Biochemist: What surface does this antibody Fv cover on its target, an N-acetyltransferase from Sphaerotilaceae?

Target: MNPPVQHNPDQNRFECSLQGALALCQYRRRDGGVDFVHTEVPEALSGQGVAAAMVRQALEWARSEGLSVRPLCSYVASYMRRHPETQDLLERGA

Starting binder: VH: QVQLVQSGAEVKKPGSSVKVSCKASGGSLSNYGVSWVRQAPGQGLEWMGGIDPIDGETNYAQKFQGRVTITADESTSTAYMELSSLRSEDTAVYYCARLLDKDYSSNALAVWGQGTMVTVSS VL: QSVLTQPPSVSGAPGQRVTISCTGGNSNSGKVLIFHWYQQLPGAAPKLLIYGLDERASGVPDRFSGSQSGTSASLAITGLQADDEADYYCQSEEVIKGLNFFGGGTQLTVL

Folding the sequences together gives this model.
Amino acid sequence: MNPPVQHNPDQNRFECSLQGALALCQYRRRDGGVDFVHTEVPEALSGQGVAAAMVRQALEWARSEGLSVRPLCSYVASYMRRHPETQDLLERGA
Amino acid sequence: QVQLVQSGAEVKKPGSSVKVSCKASGGSLSNYGVSWVRQAPGQGLEWMGGIDPIDGETNYAQKFQGRVTITADESTSTAYMELSSLRSEDTAVYYCARLLDKDYSSNALAVWGQGTMVTVSS
Amino acid sequence: QSVLTQPPSVSGAPGQRVTISCTGGNSNSGKVLIFHWYQQLPGAAPKLLIYGLDERASGVPDRFSGSQSGTSASLAITGLQADDEADYYCQSEEVIKGLNFFGGGTQLTVL
């Protein structure tokens, strides 16, 4: 079962509301880019692939919007390191 | 408030090894990740390596690759750094540091141990 | 190898503004540099000041601020006080290899 990830643009986050708990992947939009600043999965939702599902959809959204990515949160940084196909999204210096 | 308490100062001979411990108190190391940073007398900070908070993989600065081993024991909330083949230039204060939080907000080194002086002399 | 360059020293009078630069050497393609800043008072362990480019750590006054442009970062301190006299280090993360490195440090003197 795929976690039910939703994009909440009003709060600048991707989220998963499941079993009465909320997981989130928070971002901050910049001109032509996006910073992923925080990823949080409550213990009640741990082990269900929720963080990976949120980050996968967040990066696909960034690609569809033509945004470069700065992975300020450690989960998104680790995800992109483990998934080389996402690395073209990384904001290069300057 | 979490505190990182490190093992005491050590005097070592060249060619030997040292193992420094770093115990979390008032909190945990679980899912936070740990880095080790050293500072030779009168010198700057030098990152040695750390444990990734997400996958538990260790990464080492190239300068220390092959000589340093970083481990953690979750049951005792203690991280360890072992440096082998010691030389006089390894004389330094060795710090452990924990990342900012367990919720993956940053890889910044938010909580630091008090430091462990390791002196390498013949 | 990536090198973070900081000025060895800066100085300012009480109440003034100082800026400490941190310039990354160009990394090969695919490197992303994310900067953090630390204060080290004499005889103490370092203390986190700024993380994630521009976020202040808990308890850090708003006269400390960080910014980044490309491969360079800057720490600004306004309203300079005598107890700001310390060493300041930038740290960067290299995302693809999971490596970190520190700048050489900047000694701030308050005159």

Structural biologist: It covers strand residues R28 and H38 to E40, the stretch from R70 into the helix bearing Y75 and R81, and the tail around L90. Target residues have no prefix, while H: and L: mark the binder's heavy and light chains, each numbered sequentially. Every structure and outcome here is computed rather than measured. Each mutant is compared with the template, the best design so far.

Biochemist: Which way does affinity shift with D to Q at position H:103, S to R at L:29, G to L at L:30 and I to F at L:96?

Structural biologist: Downward, by prediction. In the template, L:I96 rests against Q87 and L90, and the L:G30 backbone hydrogen-bonds to R92. The mutant has no reliable pose, so no single swap can be blamed.

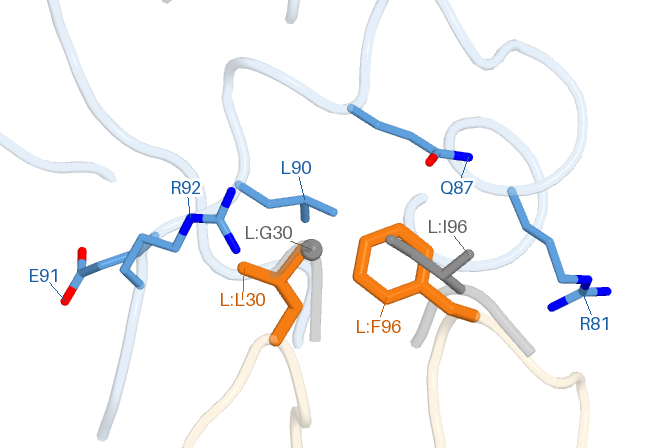
The swaps I to F at L:96 and G to L at L:30 near Q87, L90 and R92, with old side chains gray, new ones orange and target residues blue. Only one of the repeated predictions is pictured each time, with dashes for its possible hydrogen bonds; the discussion ignores those that don't recur across predictions.

Biochemist: What follows from I to T at position H:54, S to F at L:29, G to Y at L:52 and D to E at L:54?

Structural biologist: Decline, as predicted binding goes. H:I54 normally lies against Y75 and S78, and L:G52 grazes R28 and L72. Threonine offers less nonpolar surface, and tyrosine may crowd the glycine's site, but with the mutant's placement uncertain, these are guesses.

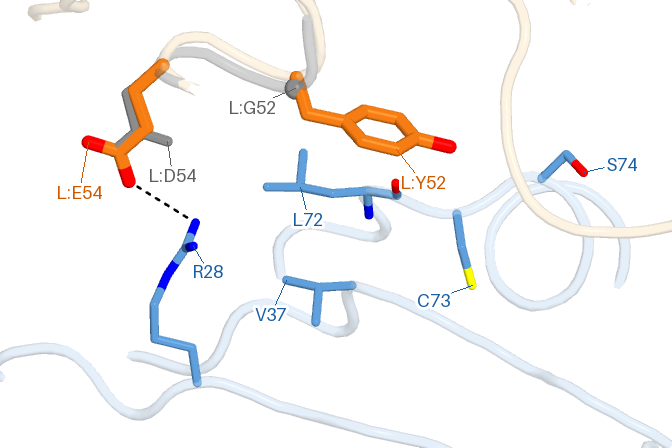
The swaps G to Y at L:52 and D to E at L:54, with R28 and L72.

Biochemist: Does the binder attach better after K to D at position L:97?

Structural biologist: No, predicted binding is about as before, so the template stays. The lysine only brushes R81, and aspartate, despite its complementary charge, finds no steady partner. H:D103 also loses its packing against H38.

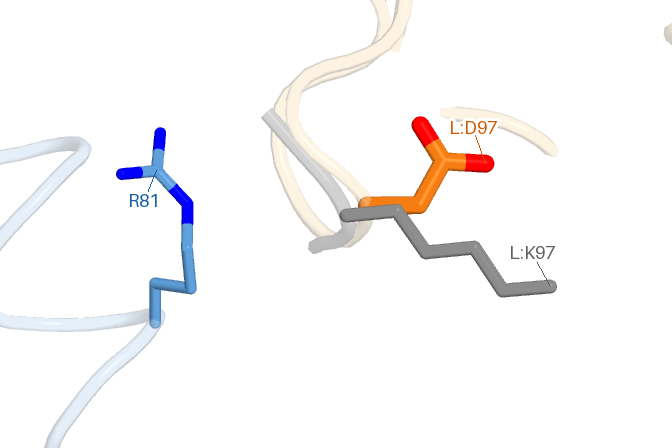
The swap K to D at L:97, with R81.

Biochemist: Is the mutant with G to D at position L:30 and D to K at L:54 the better binder?

Structural biologist: No, it is predicted comparable and is not kept. L:30 loses its hydrogen bond to R92, and the L:54 salt bridge with R28 becomes a meeting of positive charges, while L:I34 gains contact with P71. Neither lost bond seems essential.

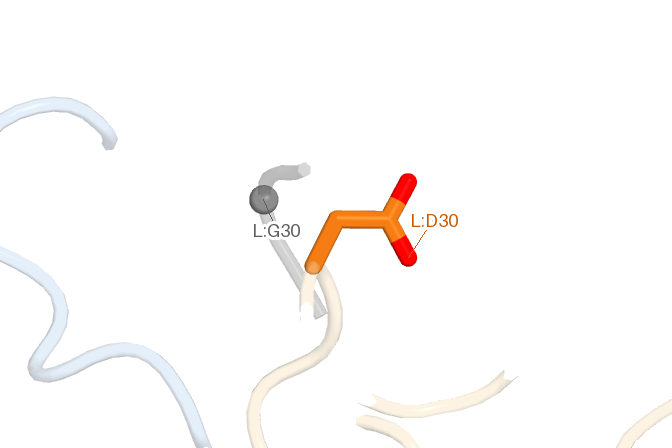
The swap G to D at L:30, with the old binder laid onto the new pose.

Biochemist: Are N to Y at position H:107 and V to W at L:95 together affinity-enhancing or affinity-reducing?

Structural biologist: They are expected to be reducing. H:N107 skims S74, while L:V95 nestles against P71 and A77, its backbone bonded to R81. Large rings may not fit there, though no dependable pose shows it.

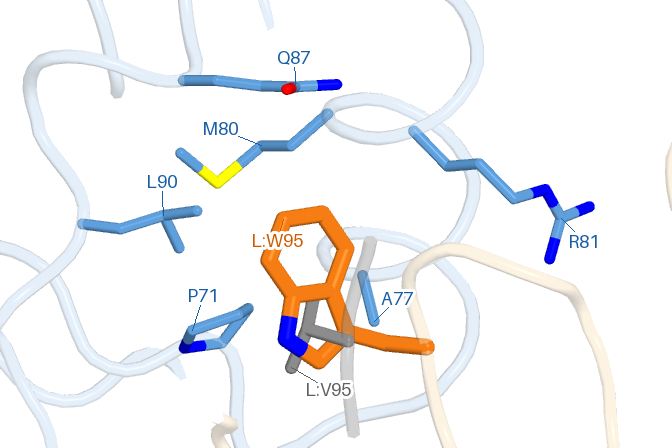
The swap V to W at L:95, with P71, A77 and R81.

Biochemist: Should D to G at position H:52 with Y to L at H:104 increase affinity?

Structural biologist: No, a decrease is expected. Glycine cannot keep the salt bridge from H:D52 to R81, and leucine lacks the ring that H:Y104 lays against T39 and Y75. Either loss could matter, and the new complex cannot be modelled confidently.

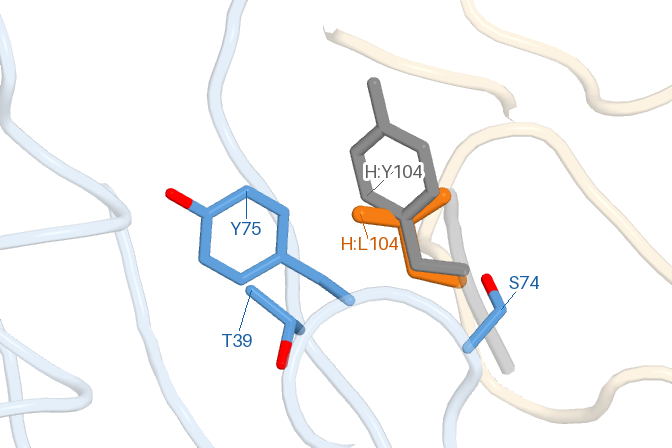
The swap Y to L at H:104, with T39, S74 and Y75.

Biochemist: In which direction do D to R at position H:55 and N to A at H:107 move affinity?

Structural biologist: Downward is the prediction. H:D55 lightly touches S78 and R82, as H:N107 does S74. Arginine near R82 might be repelled, but the swaps come together and the pose is unresolved.

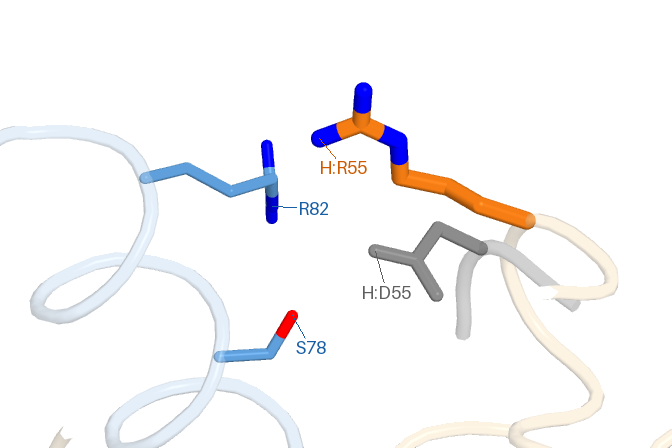
The swap D to R at H:55 near S78 and R82, with the mutant laid onto the template's pose.

Biochemist: What verdict describes Y to W at position H:104 with V to T at L:32?

Structural biologist: Improvement, in predicted binding, and this becomes the template. H:W104 keeps the contacts with T39 and Y75 and the backbone bond to S74, and its larger ring reaches V41. L:T32 still meets L90 but, having a hydroxyl, also hydrogen-bonds to the E91 backbone. L:I34 picks up P71. Either swap, or both, may be responsible.

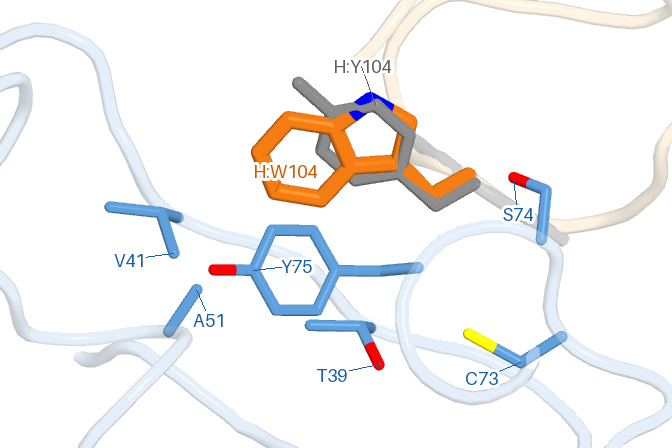
The swap Y to W at H:104, with T39, V41 and Y75.

Biochemist: Does it attach better after S to F at position H:105 and L to R at L:53?

Structural biologist: No, it is predicted to attach far less well. H:S105 sits close to V37, H38 and L72 to S74, perhaps leaving little room for a ring. L:L53 leans on R70 and L72, where arginine would bring a like charge toward R70. No trustworthy pose tests either idea.

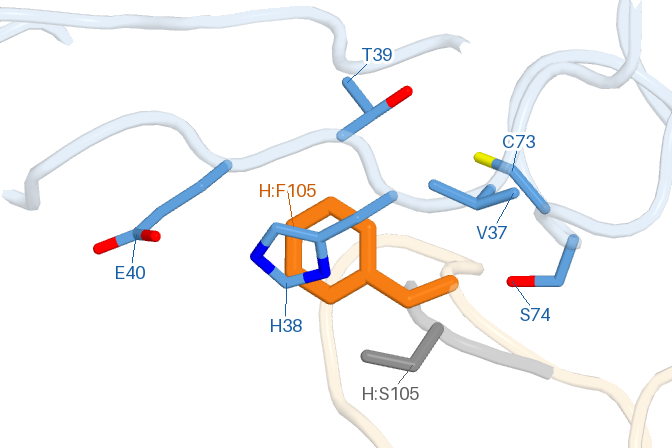
The swap S to F at H:105 near V37, H38 and C73, with the mutant laid onto the template's pose.

Biochemist: Do D to Y at position H:55, T to H at L:32, I to L at L:34 and E to R at L:55 make a better binder?

Structural biologist: No, it is predicted far worse, with no clear placement. In the template, H:D55 contacts R82, L:T32 holds L90 and E91, L:I34 covers P71 and L72, and L:E55 forms a salt bridge with R28. Reversing that last charge is one suspect among several.

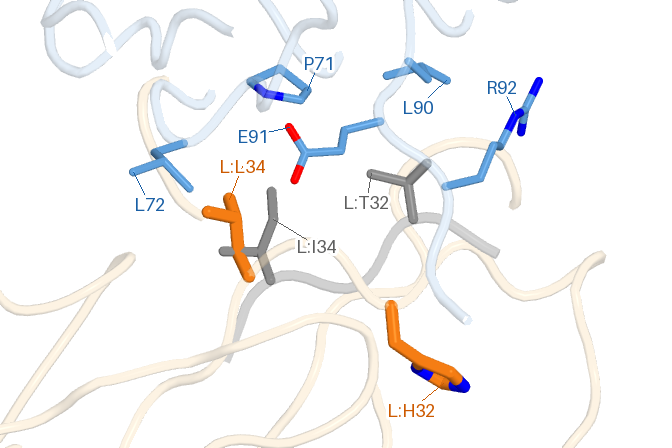
The swaps T to H at L:32 and I to L at L:34 near P71, L72 and L90, with the mutant laid onto the template's pose.

Biochemist: Is it enhancing or reducing to combine S to N at position H:105, N to G at H:107, G to S at L:30 and I to Y at L:34?

Structural biologist: It is expected to be strongly reducing. Glycine removes the side chain that H:N107 sets against S74, and tyrosine may be too bulky for the site of L:I34 on P71 and L72. The mutant's own contacts are too uncertain to say.

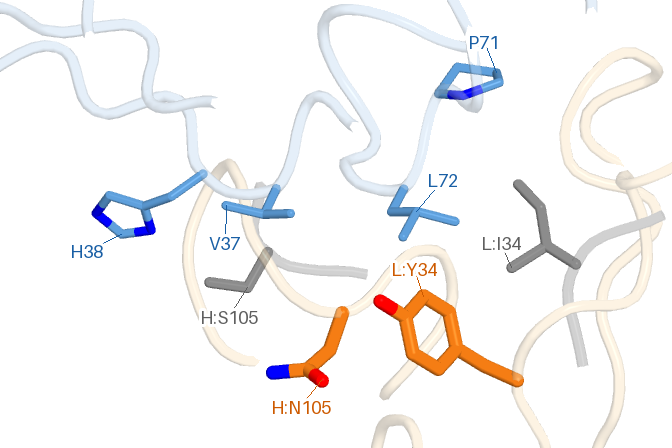
The swaps S to N at H:105 and I to Y at L:34, with H38, P71 and L72.

Biochemist: Is I to L at position L:34 alone expected to increase affinity?

Structural biologist: No, a decrease is expected. Isoleucine touches both P71 and L72, whereas leucine keeps only L72. The two are the same size but branch differently, so shape seems to matter here beyond hydrophobicity.

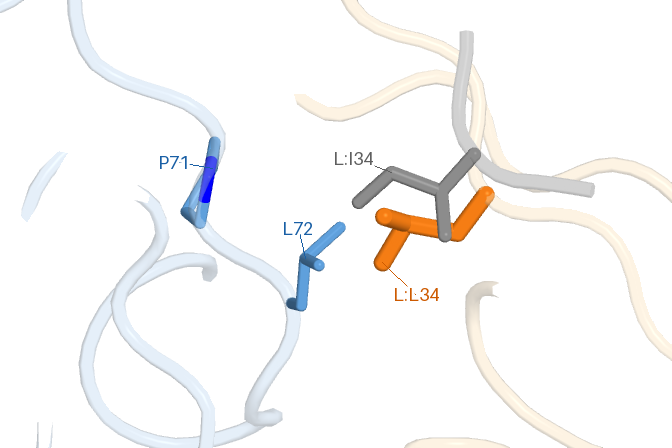
The swap I to L at L:34, with P71 and L72.

Biochemist: Where does affinity go with D to E at position H:103, G to Q at L:30, T to V at L:32 and V to P at L:95?

Structural biologist: Downward, in the computation. L:V32 loses the bond to E91, and L:P95 keeps the backbone bond to R81 but gives up packing against P71, A77 and L90. H:E103 merely grazes S74 and Y75, and L:Q30 has no steady partner. Elsewhere L:I96 gains M80 and R81, but other contacts with R70, P71 and R82 disappear. The losses presumably outweigh the gains.

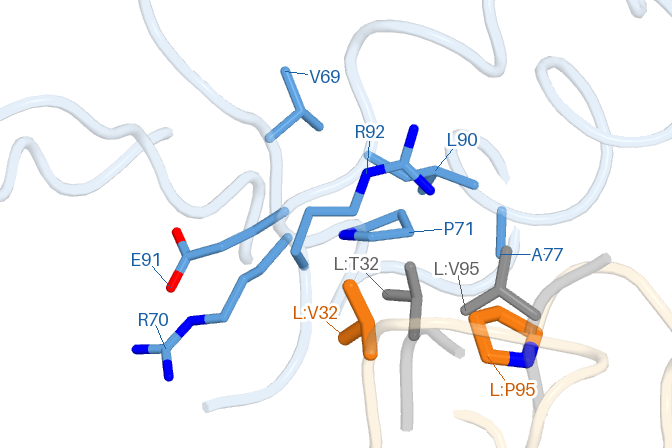
The swaps V to P at L:95 and T to V at L:32, with P71, A77, L90 and E91.

Biochemist: What is the binding consequence of S to Q at position H:105?

Structural biologist: None, by prediction, so serine stays. Glutamine turns a light touch on H38 into packing, while H:D55 loses R82, possibly offsetting it.

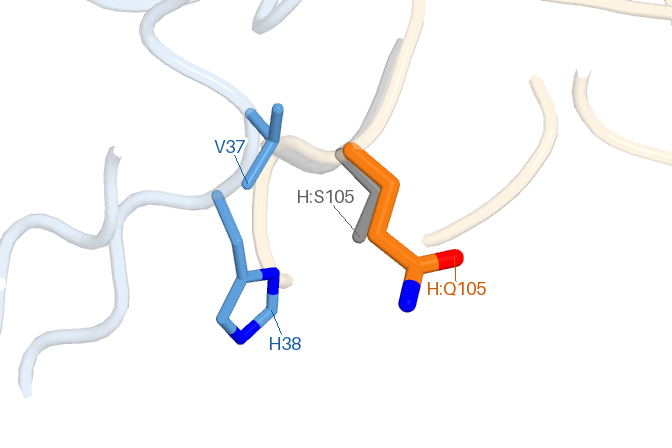
The swap S to Q at H:105, with V37 and H38.

Biochemist: Does the binder attach better after D to P at position H:103?

Structural biologist: Yes, it is predicted to attach far better, and becomes the template. Aspartate holds a negative charge close to E40. Proline removes it and only skims H38 and T39, while neighbouring H:W104 gains a backbone-to-backbone hydrogen bond with T39. Relieved repulsion and a stiffer loop are both plausible reasons.

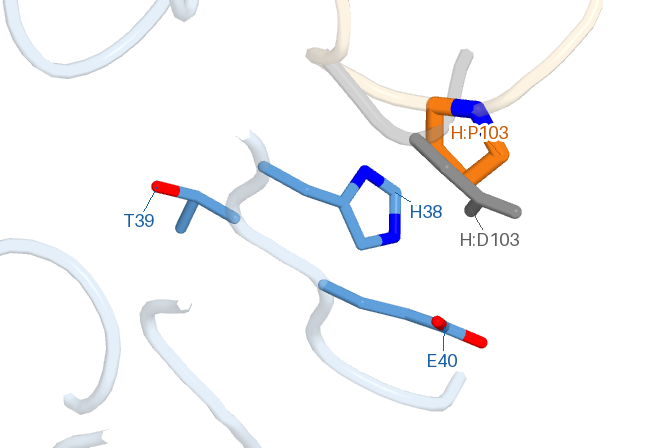
The swap D to P at H:103, with H38, T39 and E40.

Biochemist: Is the mutant with D to S at position H:101, G to Q at L:30, L to I at L:53 and G to Q at L:98 the better binder?

Structural biologist: Yes, it is predicted better, and all four swaps are kept. L:Q98 lies against R81 and hydrogen-bonds to it, where glycine hardly reaches. L:I53 retains R70 and L72, and H:101 has no steady contact either way. The backbone bond with G93 passes from L:30 to L:S29, and H:D55 loses R82. L:Q98 is a tempting explanation, but it is not tested alone.

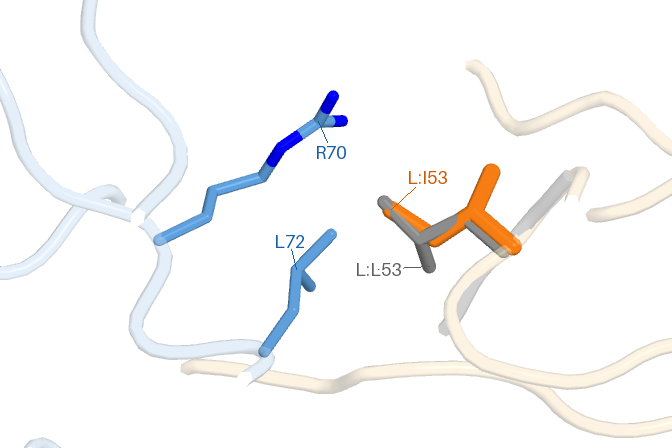
The swap L to I at L:53, with R70 and L72.

Biochemist: Which design is best overall?

Structural biologist: That one, predicted to bind far better than the start, with a confidently modelled interface. It carries H:S101, H:P103, H:W104, L:Q30, L:T32, L:I53 and L:Q98.

Its sequence: VH: QVQLVQSGAEVKKPGSSVKVSCKASGGSLSNYGVSWVRQAPGQGLEWMGGIDPIDGETNYAQKFQGRVTITADESTSTAYMELSSLRSEDTAVYYCARLLSKPWSSNALAVWGQGTMVTVSS VL: QSVLTQPPSVSGAPGQRVTISCTGGNSNSQKTLIFHWYQQLPGAAPKLLIYGIDERASGVPDRFSGSQSGTSASLAITGLQADDEADYYCQSEEVIKQLNFFGGGTQLTVL

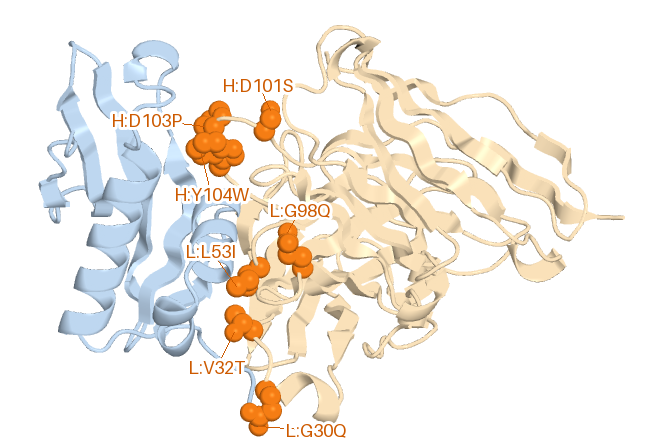
The whole final complex, with the target pale blue, the binder pale orange and side chains that differ from the start as orange spheres.

Biochemist: So what does this target want from a binder?

Structural biologist: The predictions favor proline over aspartate at H:103, beside E40, and isoleucine over leucine at L:34, on P71 and L72. Single swaps support both. Combined swaps suggest tryptophan at H:104 against T39 and Y75, threonine at L:32 for the E91 backbone, and glutamine at L:98 for R81. The modelled interface also keeps branched nonpolar side chains at H:54, L:53, L:95 and L:96, and acids at H:52 and L:55 facing R81 and R28, while the acid at L:54 seems negotiable. More tentatively, since these swaps never come alone, the predictions disfavor arginine at H:55, L:53 and L:55, near the target's own arginines, and aromatic rings at H:105, L:34, L:52, L:95 and L:96.